Reshaping a minibinder for a Streptomyces proteinase inhibitor

The starting design is a helical minibinder of 63 residues. It rests its first helix against an SSI family serine proteinase inhibitor from Streptomyces, with further contacts from its second helix and the loop that follows. Every structure and binding outcome here is computed, not measured.

The target sequence: MTRRFRRLARTPLLVPVLAALTLAAAAPSPPQSQETRPLGRFRLSLHEGPSPSGRVLARAVLNCFPSDGSTHPHPAQACEVLSRARGDFAALRPHNRPCPMVSRPVTAVAEGTWRGEPRGFAHTYANRCAAETGTARVFALAPSRGRGAG

The starting binder sequence: DDDDDERDLRAYANHILKRYKKIKKESKSKKEIKKRMKEMAKNLDDIGQKAYKAVMKQLFPNA

On the binder's first helix, D8, A11, Y12 and H15 cover a hydrophobic patch formed by the target's L39 and F65. Binder residues H15, R19, M40, N43 and L44 surround the target's E80, which sits on a helix. Salt bridges also join binder D5 and D8 to target R115, and binder K18 to target D68. Each candidate is made from the best design so far and compared with it, and all changes are to the binder.

What do D1S and A11L do to affinity for the target? They raise it, the prediction says, and both are kept. Position 1 has no lasting target contact either way. On the first helix, alanine 11 touches only the target's F65, while leucine also reaches L39. Fuller coverage of that greasy patch is a plausible reason, though neither change is tested alone.

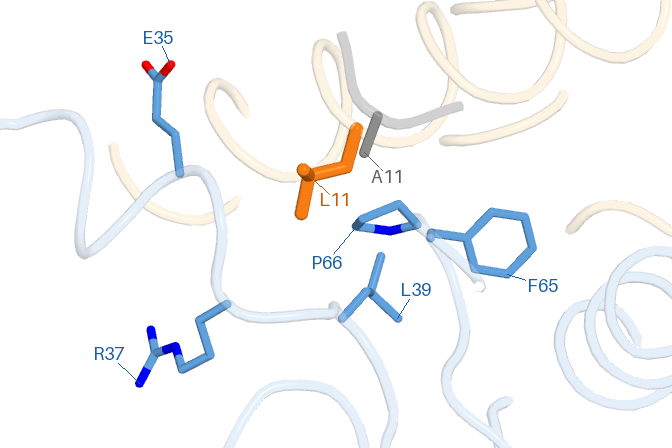
A11L near target L39 and F65, with the old side chain gray, the new one orange and target residues blue. The close-ups each come from a single predicted structure, whose polar contacts are dashed; the text follows the consensus of the predictions, so the two can differ.

Suppose L44M and D45H are present. Would this be a poorer binder? Yes, it is predicted to be far poorer, and both are dropped. In the binder's loop, methionine still meets target F65 and E80. Histidine keeps the backbone hydrogen bond to target S83 and adds a hydrogen bond to R86. But binder D46 loses its salt bridge to that arginine, and binder N43 loses its backbone bond to target R84. The new contacts may come at the expense of more useful ones.

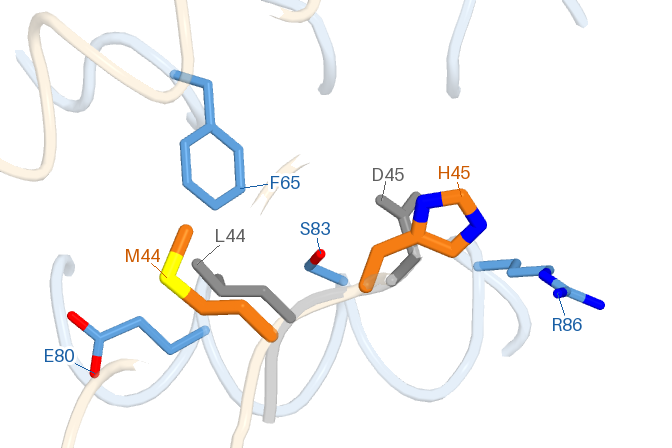
L44M and D45H beside target F65, E80, S83 and R86.

In which direction do M40N and L44Y shift affinity? Sharply downward in the prediction, so neither is kept. Beforehand, the binder's M40, on the second helix, leans on target E80, and its L44 touches both E80 and F65. The candidate cannot be placed reliably on the target, leaving no new contacts to explain the drop.

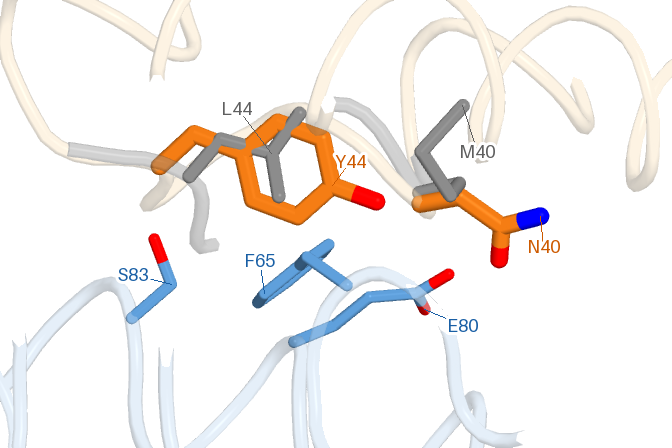
M40N and L44Y laid onto the earlier design's pose, with target F65, E80 and S83.

Is the candidate with Y12N and N43S a poorer binder than the best design so far? Yes, its computed binding is much poorer, and it is set aside. Binder Y12 normally lies against target L39 and F65 and hydrogen bonds to S83, while binder N43 contacts target E80 and R84. The new arrangement is uncertain. Losing an aromatic ring from the hydrophobic patch could be costly, but the serine may contribute too.

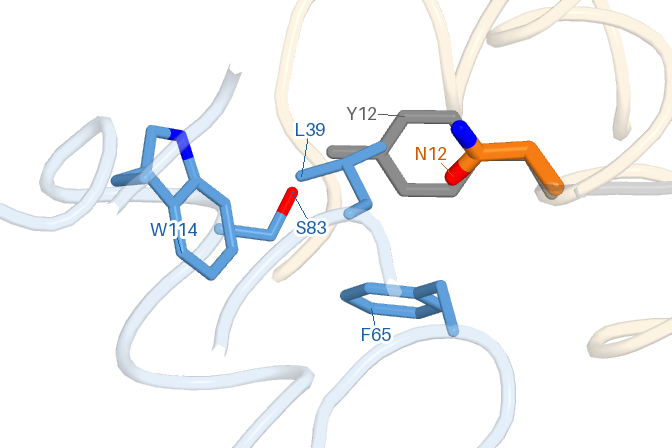
Y12N laid onto the earlier design's pose, with target L39, F65, S83 and W114.

Do H15L and L44Y bring about stronger binding? No, predicted binding weakens greatly, and neither goes forward. Binder H15 touches the target's F65 and A76 and hydrogen bonds to E80, a bond leucine's side chain cannot make. Tyrosine again puts a bulky ring in the loop. With no trustworthy model of the complex, either change could be responsible.

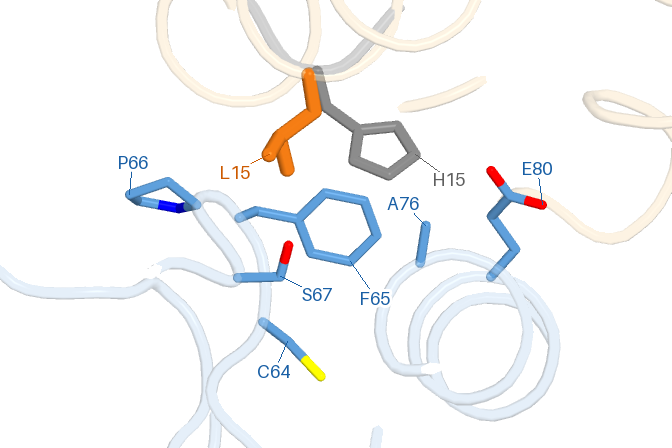
H15L laid onto the earlier design's pose, with target F65, A76 and E80.

What do L11Y and M40H do to affinity? They are predicted to lower it steeply, so both are discarded. Rigid rings replace the binder's leucine at target L39 and F65 and its flexible methionine at target E80. Poor fit is a reasonable guess, but the candidate's placement is too uncertain to show it.

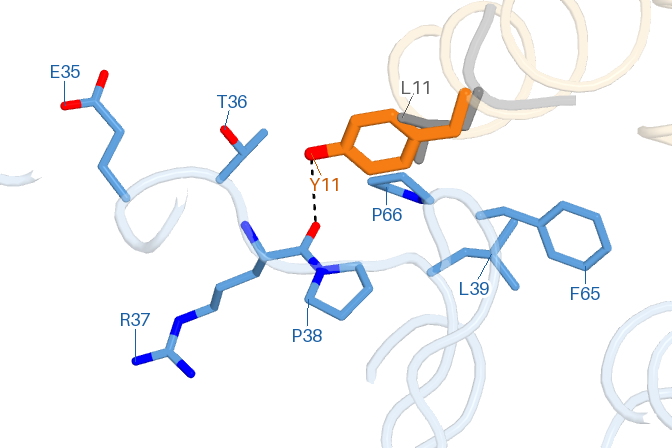
L11Y near target R37, L39, F65 and P66.

Suppose the binder carries K42R and L44Y. Would it bind more poorly? Yes, far more poorly by prediction, and the pair is dropped. Again no dependable bound arrangement emerges. Binder K42 has no regular target contact, and arginine preserves its charge, so suspicion falls on L44Y. It has now accompanied a large loss with three different partners, suggesting that tyrosine fits badly beside target F65 and E80.

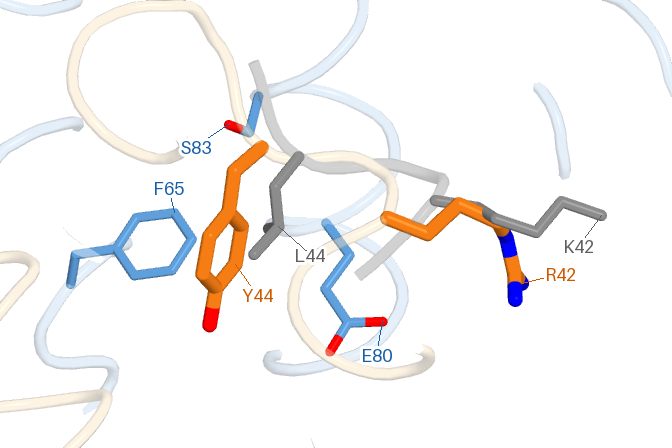
K42R and L44Y, shown with target F65, E80 and S83.

Is the candidate with K42D and N43L a poorer binder than the best design so far? No, it is predicted to be a better one, and both changes to the second helix are kept. Aspartate 42 just grazes target R84, and swapping a positive charge for a negative one may suit that neighbor. Leucine 43, like asparagine, rests on target E80 and hydrogen bonds to R84. That bond joins two backbones, so it can survive a new side chain. The contacts change too little to assign credit.

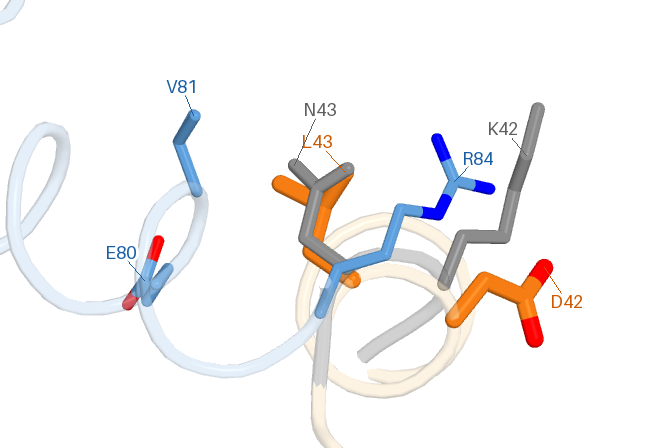
K42D and N43L beside target E80, V81 and R84.

Which way do L11E and I47M shift affinity? Neither way: predicted affinity is about the same, so the best design so far stays. Glutamate 11 keeps target F65 and trades L39 for P66. On the third helix, methionine 47 settles against target R115, which isoleucine only brushes. Meanwhile, binder R7 stops packing against target R37, binder K18 loses its salt bridge to target D68, and binder L44 leaves target F65. Gains and losses may cancel.

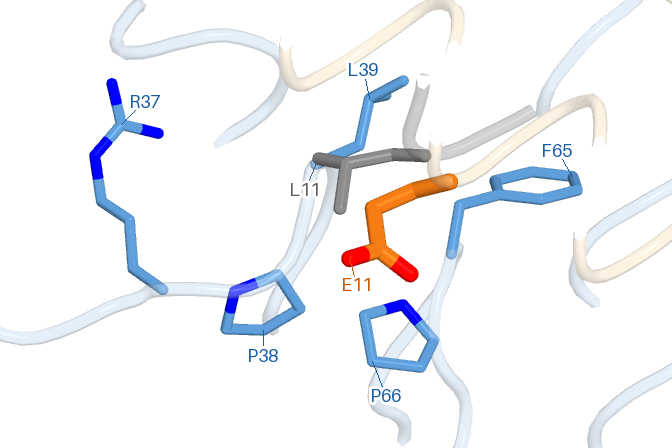
L11E near target R37, L39, F65 and P66.

Do R7S and M40K strengthen binding? No, modelled binding weakens, and neither is kept. On the first helix, R7 lies against target R37 and hydrogen bonds to its backbone despite their like charges. Serine loses these contacts. Lysine 40 gains a salt bridge to target E80, which apparently does not make up for what the arginine and methionine provide.

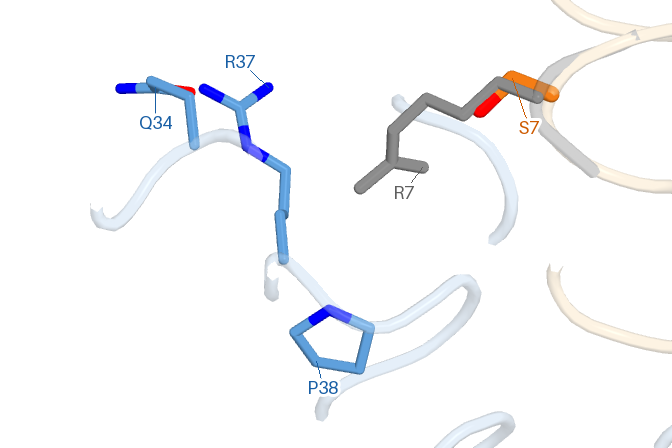
R7S near target Q34, R37 and P38.

What do R19K and L44V do to affinity? They lower it greatly in the prediction, and both are rejected. Lysine 19 preserves the salt bridge to target E80. Valine 44 also stays on E80, but touches target S83 in place of F65. Its shorter reach may matter, although the earlier L11E and I47M candidate loses the same F65 contact without a net cost, so that alone is an incomplete explanation.

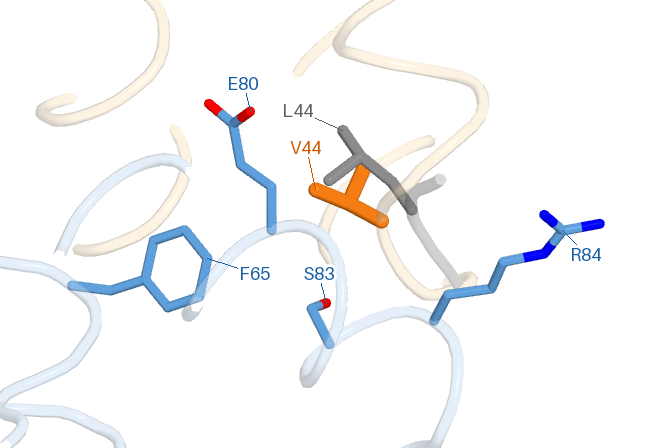
L44V among target F65, E80, S83 and R84.

Suppose D5I and I23F are introduced. Would the binder be poorer? No, it is expected to bind better, and both changes to the first helix go forward. Isoleucine 5 gives up a salt bridge and only skims target R115, while position 23 has no consistent target contact before or after. Binder R19 gains packing against target A76. The helix may settle a little differently, but the contacts do not clearly explain the gain.

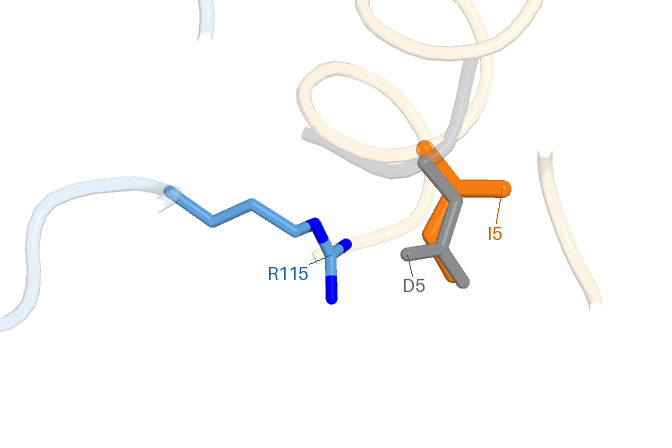
D5I beside target R115.

Is the candidate with Y12M and D42T a poorer binder than the best design so far? Yes, its predicted binding is poorer, so it is not kept. Methionine 12 holds on to target F65 but loses L39 and the hydrogen bond to S83, and binder L44 also slips off F65. Threonine 42 grazes target R84 much as aspartate does. Losing tyrosine's ring and hydroxyl seems the likelier cause, though the missing negative charge could count too.

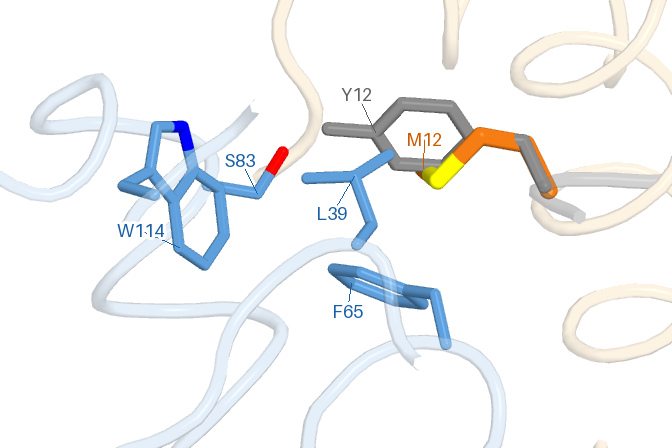
Y12M among target L39, F65, S83 and W114.

In which direction do D42Q and D45T move affinity? Far downward, by prediction, and both are dropped. They remove two negative charges near the target's R84 and R86. Binder D45 also makes a backbone hydrogen bond to target S83, and branched threonine might favor a different loop shape. These remain guesses, since the candidate has no reliable position on the target.

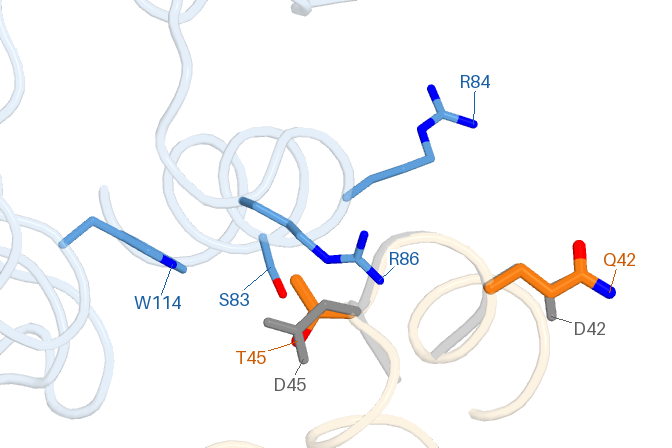
D42Q and D45T laid onto the earlier design's pose, with target S83, R84 and R86.

Do D8E and H15Y bring about stronger binding? No, computed binding weakens, and neither is adopted. Glutamate 8 retains the contact with target L39 and the salt bridge to R115, adding some packing against that arginine. Tyrosine 15 still touches target F65 and hydrogen bonds to E80, but both it and binder R19 lose target A76. The larger ring may keep the two helices from sitting as snugly.

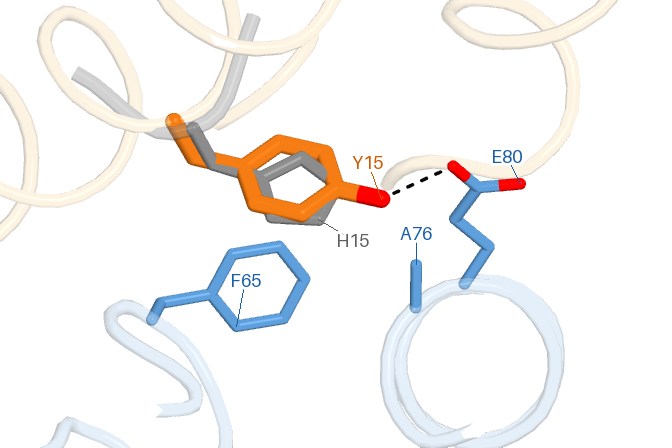
H15Y beside target F65, A76 and E80.

What do L11N and R19H do to affinity? They cut predicted affinity sharply, and neither is kept. Asparagine 11 hydrogen bonds to the backbone of target R37 and F65 but loses L39. Histidine 19 replaces the salt bridge to target E80 with a hydrogen bond and no longer reaches A76. Binder R7 also loses its hydrogen bond to target R37, and binder M40 leaves E80. The new polar contacts seem a poor exchange.

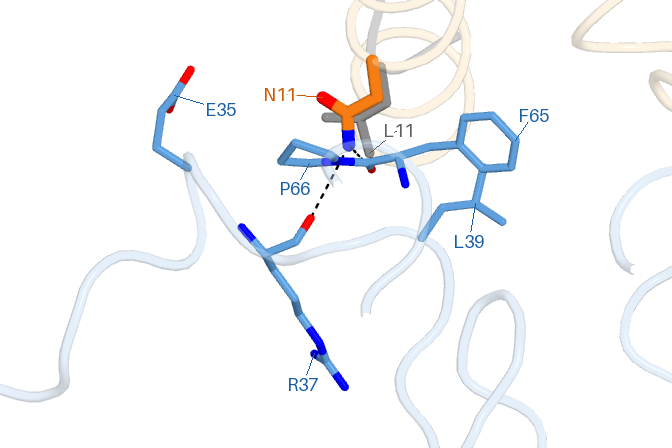
L11N near target R37, L39 and F65.

The best design overall carries D1S, D5I, A11L, I23F, K42D and N43L. It is predicted to bind far better than the starting design, and its interface is modelled with confidence.

Its sequence: SDDDIERDLRLYANHILKRYKKFKKESKSKKEIKKRMKEMADLLDDIGQKAYKAVMKQLFPNA

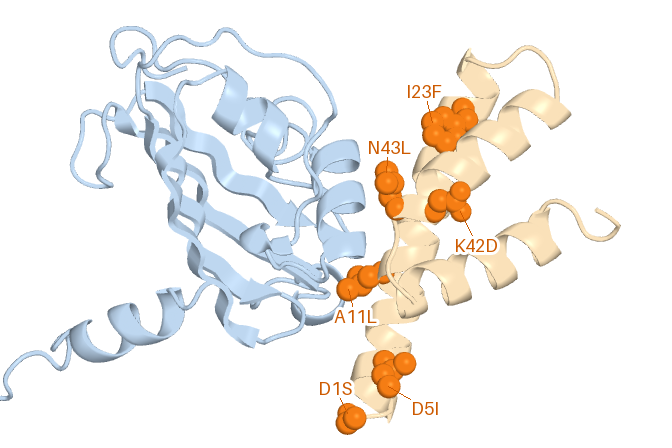
The final complex, with the target pale blue, the binder pale orange and side chains that differ from the start as orange spheres.

The predictions favor a binder that covers the target's L39 and F65 and surrounds its E80. On the binder's first helix, that means leucine at 11, tyrosine at 12 for packing and a hydrogen bond, a compact histidine at 15, and arginine at 19 to reach target A76 and E80. Binder R7, D8 and K18 add polar links to target R37, R115 and D68, respectively.

Further along the binder, they favor nonpolar methionine at 40 and leucines at 43 and 44, with aspartates at 42, 45 and 46 near the target's S83, R84 and R86. The backbone hydrogen bonds from binder positions 43 and 45 look worth preserving.

Because the changes come in pairs, these preferences are inferences. The most consistent warning is against replacing binder L44, since methionine, valine and tyrosine all accompany large predicted losses. The predictions also discourage tyrosine at binder positions 11 and 15, removing the ring at 12, and gaining a hydrogen bond or salt bridge at the expense of contacts already in place.